Student: The target is a cysteine hydrolase from Bacillales: MQLSNTALLLIDFINNLDFPEGELLRPQGEEAAKQAKKLKAKVKEQNLPVIYVNDNYGQWKQSFQGIVKFCTDERSKGKKMSETVLPEEDDYFILKPQFSGFFETQLELLLEQLKVQNIILAGVAGDKCIHFTANDAYMRGYSIYVPKDCTASNYEASNSRALFLMEDIMGADTTRSTHMELP

The starting minibinder is: DEDAEERDFDLMLAMHLAMAYKYFRRKNNGRISDLAKEKLRRILDYYLREADRRGDDDLRDLVDKFRRAIDR

Predicted structure:
Amino acid sequence: MQLSNTALLLIDFINNLDFPEGELLRPQGEEAAKQAKKLKAKVKEQNLPVIYVNDNYGQWKQSFQGIVKFCTDERSKGKKMSETVLPEEDDYFILKPQFSGFFETQLELLLEQLKVQNIILAGVAGDKCIHFTANDAYMRGYSIYVPKDCTASNYEASNSRALFLMEDIMGADTTRSTHMELP
Amino acid sequence: DEDAEERDFDLMLAMHLAMAYKYFRRKNNGRISDLAKEKLRRILDYYLREADRRGDDDLRDLVDKFRRAIDR
């Protein structure tokens, strides 16, 4: 088990975007994934853990690799975004049934075993899964980092509101990944 | 509609937090740290103000019930 103070959580980037208004999310989701790929490389260079925290999209019979195949299929609207940040052999994963990465999952147990105190949240949507996960992490005492260039929502205004609330209420650091020092 | 979607997600988030707190409390045999409670109150204070600003009775009632549960 890798022992690290900081982890990068990649939330719902592996995604088929098959929901109402998924097309609104796609362009900024693709851009956030490109930035998150660069951030992931920095995190891996420092030997820090990367954890995919991903909805199963109703595929209760699938492993995470099955979800990856589902989301990178030729017919997937989220193929490009998903392929930008594919999981690597030494990445961790948590499948989640709802918005929050913590609710009814083993995420907290994994983070405790890794000795993580600092959580970097990247993913989609900033005003949904990211925000719900940040609230649950805040309640549990984690220090929260949400690099604003690595999140996306259906609407930019909704994303900005969520980032502001995470910063204002939870003390989250929303510095862009390009200017961020890994905590 | 951004405003309607925002309102719907605020209510969903508040409902989630209430359920998450219930499960967290049960797992800890009712032992929730003062720090965790204070952090939750900060979140709920924001949503109470939003509920008042928008006249959202559903959100207000949920938040008020949840706040009282934390204070017990």

Tutor: All structures and outcomes here are computed predictions, not measurements.

Student: What does A20→P + R54→H do to the binder?

Tutor: It is predicted to impair binding, so the starting design stays as the parent, the best so far. In the parent, A20 in helix 1 rests against target F103, and R54 in helix 2 lies near target R161. The mutant cannot be placed reliably. Proline may disrupt the helix, but the two edits are not separated here.

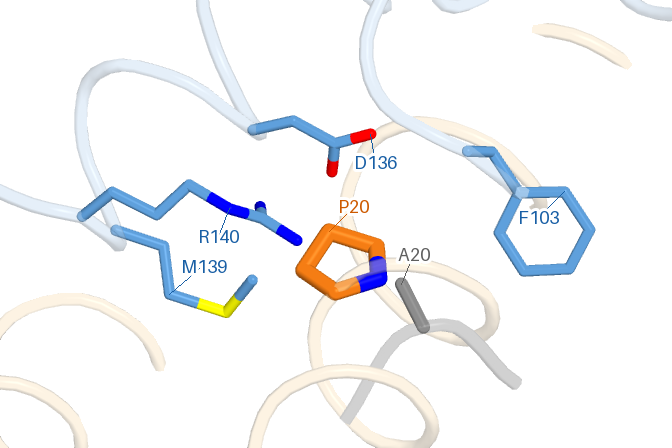
A20→P overlaid on the parent's pose near target F103, D136 and M139, with the old side chain gray, the new one orange and target residues blue. Dashes in these pictures mark polar contacts in a single prediction; the text goes by what most predictions agree on, which may be fewer bonds.

Student: How about E5→R + A20→T, both in helix 1?

Tutor: This pair is computed to be favorable and carries forward. E5 forms a salt bridge with target K128 but sits near the target's acidic E21 and D127, while R5 lies against target Y155. Position 20 trades target F103 for M139. Less repulsion, better packing or both could account for the gain.

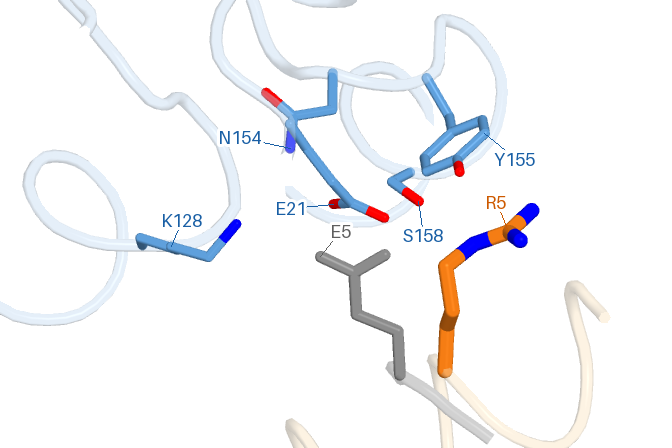
E5→R among target E21, K128 and Y155.

Student: And E6→Q + D10→S, on the same helix?

Tutor: That is predicted to impair binding greatly, and the parent stays. Both acids form salt bridges with target R161, whereas Q6 only grazes it and S10 has no lasting contact. This arginine seems to need negative charge nearby, though either acid might matter more.

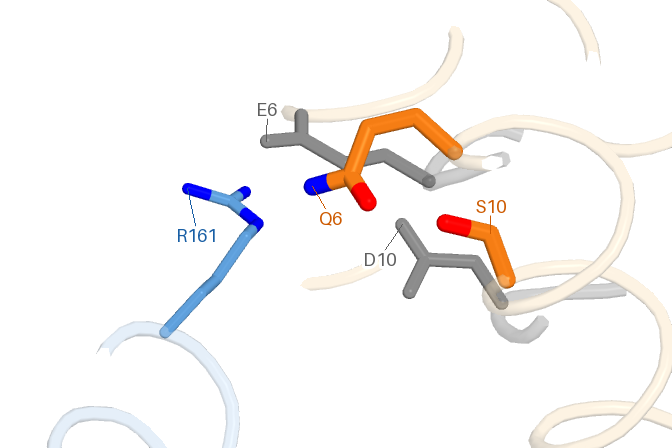
E6→Q + D10→S beside target R161.

Student: What happens with Y46→L in helix 2?

Tutor: It is computed to be strongly unfavorable and is dropped. Y46 lies against target L165 and I169, and the mutant has no dependable bound model. Leucine is also hydrophobic, so the ring's reach or its hydroxyl probably matters.

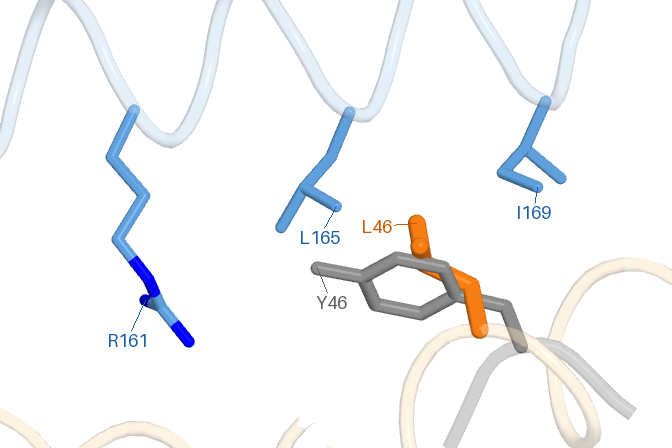
Y46→L near target R161, L165 and I169.

Student: What about R5→S + A36→P, one in each helix?

Tutor: Together they are predicted to impair binding, so neither is kept. S5 gives up the contact with target Y155, while P36, like the alanine, only brushes target M139. Either the lost packing or a backbone strained by proline could be responsible.

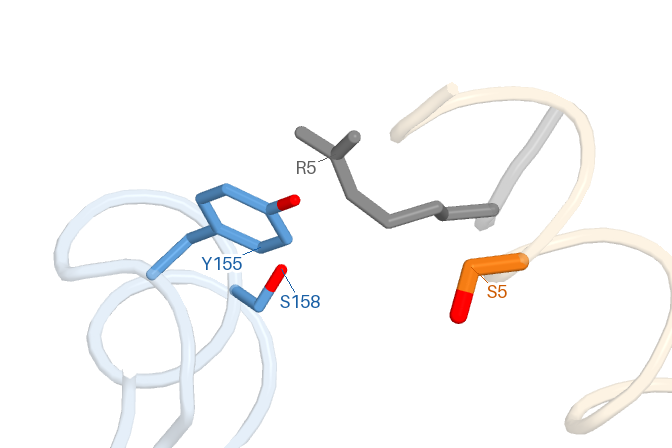
R5→S beside target Y155 and S158.

Student: How does K39→F in helix 2 fare?

Tutor: It is predicted to improve binding, and this mutant becomes the parent. K39 touches target Y138 and hydrogen-bonds to its backbone. F39 loses that bond but nestles among target N135, Y138, M139, I169 and M170. Nearby, binder L35 settles against target Y138 and binder A36 against M139, while binder I43 shifts from Y138 to I169. Filling this largely hydrophobic patch appears to outweigh the hydrogen bond.

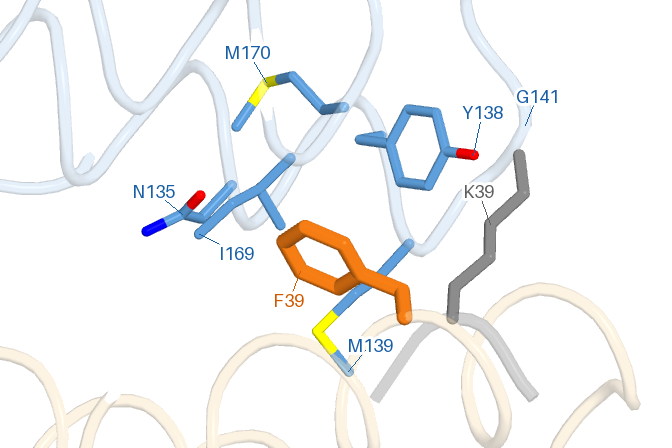
K39→F among target N135, Y138, M139, I169 and M170.

Student: And K27→Y in helix 1 with A36→K in helix 2?

Tutor: The combination is computed to be highly unfavorable and is discarded. In the parent, K27 has no consistent partner and A36 sits against target M139. The mutant's placement is uncertain. A long, charged lysine may not fit where alanine does, but the tyrosine could also contribute.

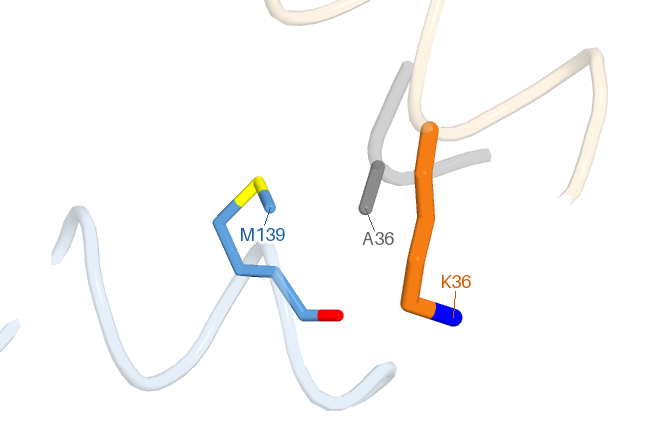
A36→K beside target M139.

Student: What comes of M19→Q + L35→V?

Tutor: Predicted binding is about the same, so the parent stands. In helix 1, M19 skims target Q98, whereas Q19 leans on target F103. In helix 2, V35 keeps leucine's contact with target Y138. Binder L17 also meets target N135, but added contacts need not bring a net gain.

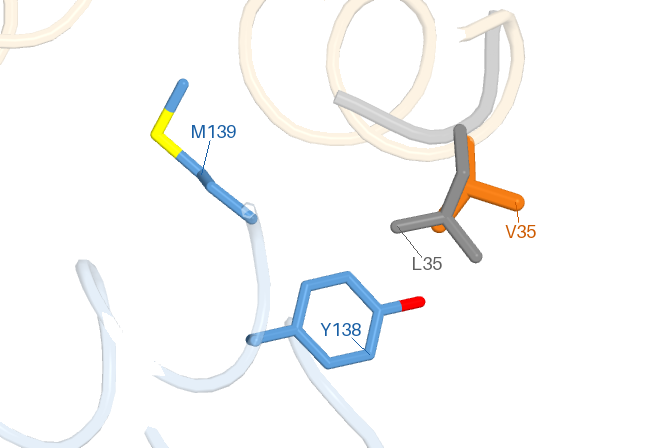
L35→V near target Y138 and M139.

Student: What does F9→I + D34→P do?

Tutor: It is computed to be favorable, and both edits are kept. In helix 1, F9 lies against the target's acidic D127, while I9 meets target K128 and F132, plausibly a better setting for a hydrophobic side chain. Binder L17 gains target N135, and binder Y46 loses target I169. Position 34 has no stable target contact either way, though proline might suit this early part of helix 2. Neither edit can take sole credit.

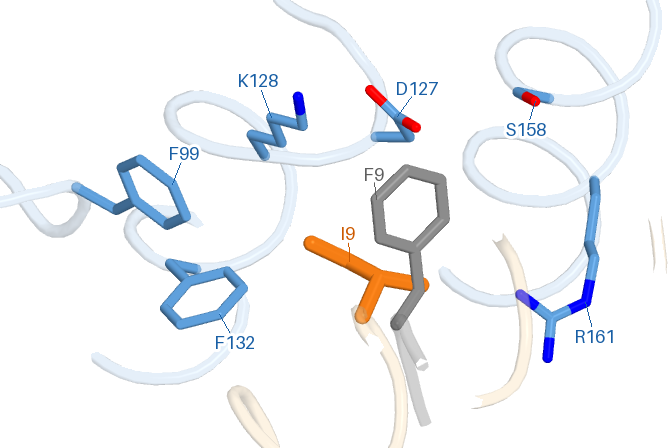
F9→I among target F99, D127, K128 and F132.

Student: What about R54→H by itself?

Tutor: The edit is predicted to impair binding, so R54 stays. Histidine removes a positive charge near target R161, and binder E50 gains a salt bridge to that arginine. Both changes look helpful, so the contacts do not explain the outcome.

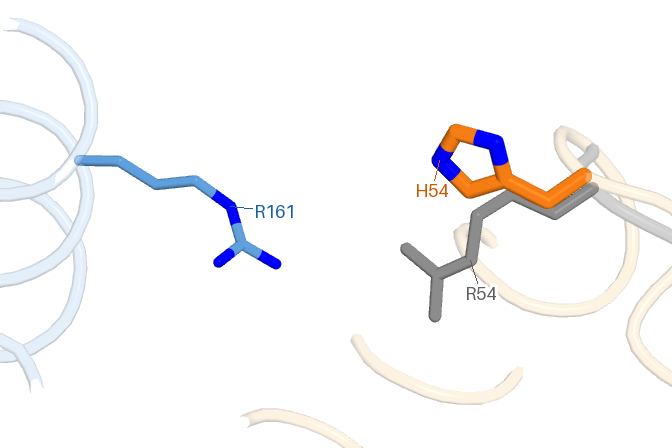
R54→H near target R161.

Student: And E6→D + Y46→K?

Tutor: This mutant is computed to be very unfavorable and is set aside. In the parent, both positions engage target R161, E6 through a salt bridge and Y46 through a hydrogen bond, and the ring also touches target L165. No trustworthy pose emerges for the mutant. Aspartate may be too short, and lysine may repel the arginine while covering the leucine poorly.

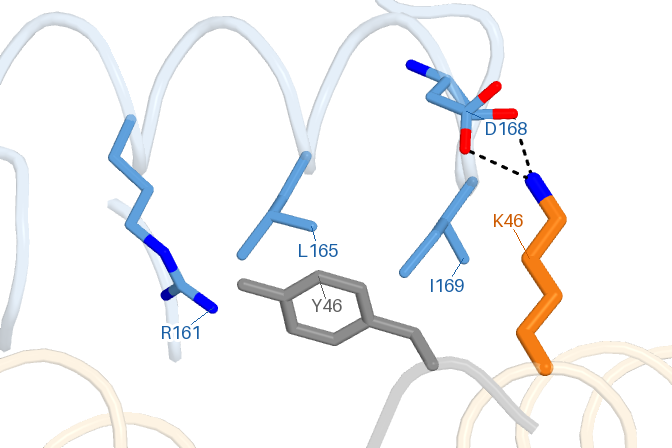
Y46→K near target R161, L165, D168 and I169.

Student: How does F24→M in helix 1 turn out?

Tutor: It is predicted to improve binding and joins the parent. Both side chains contact target M139 and R140, and binder Y46 regains target I169. Since position 24 keeps its partners, flexible methionine may simply fit them better than a rigid ring.

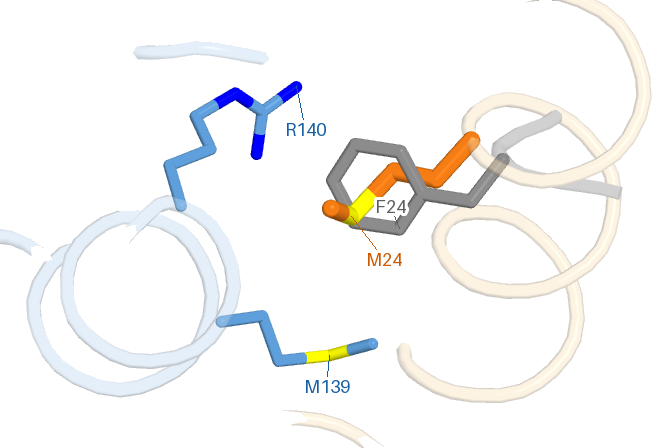
F24→M beside target M139 and R140.

Student: What about K27→R, further along that helix?

Tutor: It is computed to be unfavorable, so lysine stays. In this parent K27 forms a salt bridge with target E108, and so does arginine. Binder I9 loses target F132, but the local contacts offer no clear cause.

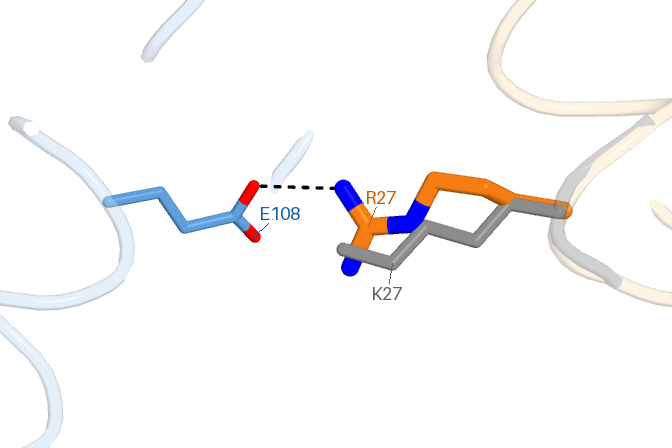
K27→R beside target E108.

Student: And Y23→Q, also in helix 1?

Tutor: Computed binding hardly changes, and the edit is not kept. Y23 only grazes target E108 and R140, while Q23 touches target F103 and hydrogen-bonds to target E104. Losses elsewhere may offset this, as binder M24 parts from target R140 and binder Y46 from target I169.

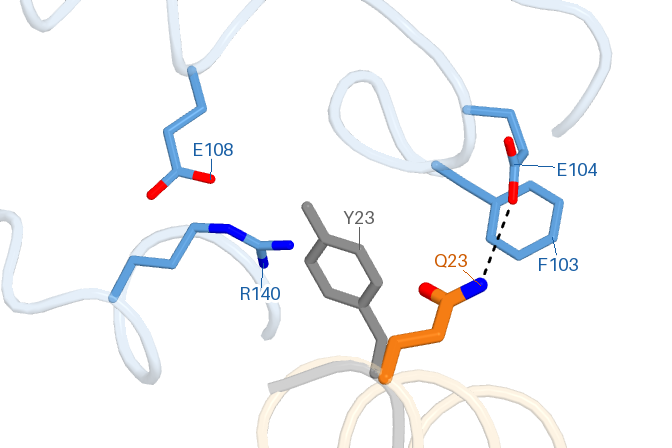
Y23→Q among target F103, E104, E108 and R140.

Student: What does E2→Q do at the start of helix 1?

Tutor: It is predicted to be neutral, leaving the parent in place. A glancing contact with target A157 gives way to a hydrogen bond with target S158. Such a bond near a helix end may gain little over bonding to water.

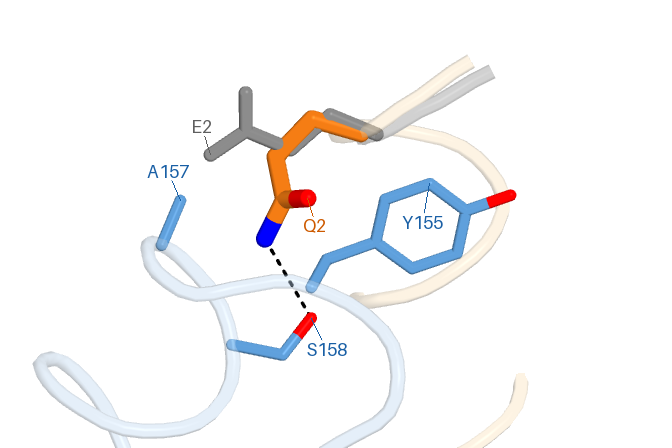
E2→Q near target Y155, A157 and S158.

Student: How about M19→K + K27→R?

Tutor: Modelled binding stays about level, and neither edit carries forward. K19 rests on target F103 as methionine does, presumably through its hydrocarbon stem, and R27 keeps the bridge to target E108. These contacts leave it unclear why the cost of K27→R alone disappears.

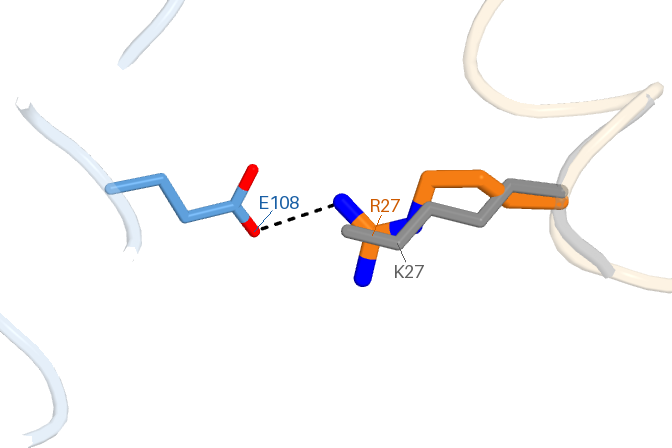
K27→R next to target E108.

Student: And K27→R + F39→H?

Tutor: That is predicted to impair binding severely, so the parent remains. H39 touches target Y138 and bonds to its backbone, much as the original lysine does, but loses target N135, M139, I169 and M170. The bridge from position 27 to target E108 also goes, and binder I9 and M24 lose target F132 and R140, respectively. A smaller, more polar ring probably suits the patch poorly, although K27→R may share the blame.

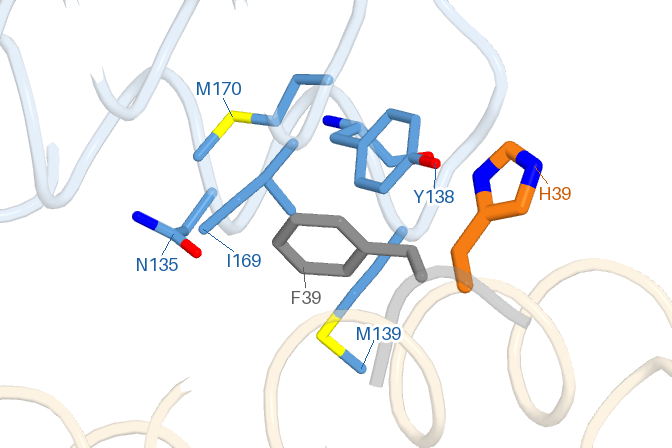
F39→H among target N135, Y138, M139, I169 and M170.

Student: What happens with R42→E in helix 2?

Tutor: It is computed to make little difference, and R42 is retained. Arginine hydrogen-bonds to the backbone of target I169, while glutamate scarcely reaches that residue, and binder Y46 loses it too. The bond therefore seems dispensable.

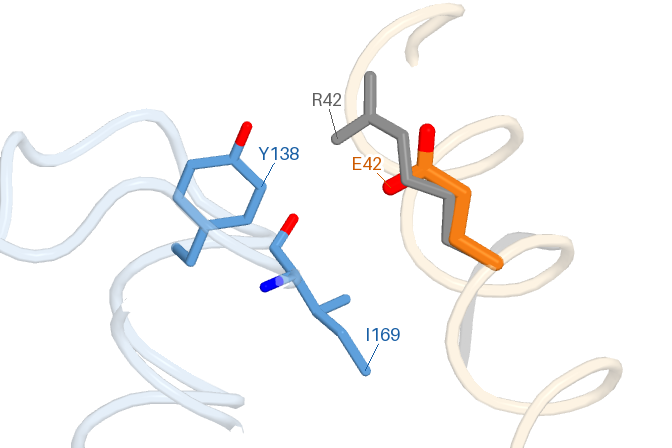
R42→E near target Y138 and I169.

Student: Which design is best overall?

Tutor: The one carrying E5→R + F9→I + A20→T + F24→M + D34→P + K39→F. Together these edits are predicted to improve binding greatly over the start, with a confidently modelled interface. Its sequence is: DEDARERDIDLMLAMHLAMTYKYMRRKNNGRISPLAKEFLRRILDYYLREADRRGDDDLRDLVDKFRRAIDR

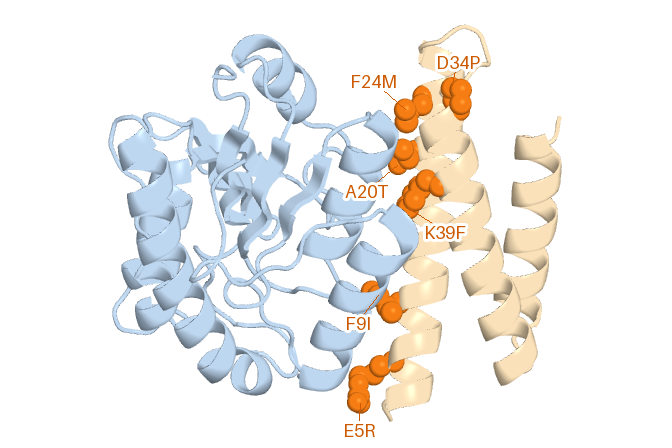
The final complex, with the target pale blue, the binder pale orange and side chains that differ from the start as orange spheres.

Student: So what does this target want from a binder?

Tutor: The predictions favor hydrophobic cover for the target patch around Y138, M139, I169 and M170. That means phenylalanine at binder position 39, supported by L35, a small A36, L40 and I43, with methionine preferred over phenylalanine at 24. Around target R161, they favor acids at binder positions 6 and 10 and a tyrosine at 46, which bonds to the arginine while covering target L165 and I169.

Along helix 1, binder I9, L13 and H16 meet target F132, and binder H16 and T20 hydrogen-bond to target D136. Binder R5 rests on target Y155, and binder K27 pairs with target E108. The case for R5, I9 and T20 comes from paired edits, and that for L13 and H16 from modelled contacts alone.

The predictions argue against neutralizing both acids, replacing Y46 with leucine, or making R54→H or K27→R alone. With less certainty, they disfavor histidine at 39, lysine at 36 or 46, and proline at 20 or 36. Binder positions 2, 19, 23, 35 and 42 appear to tolerate the edits tried.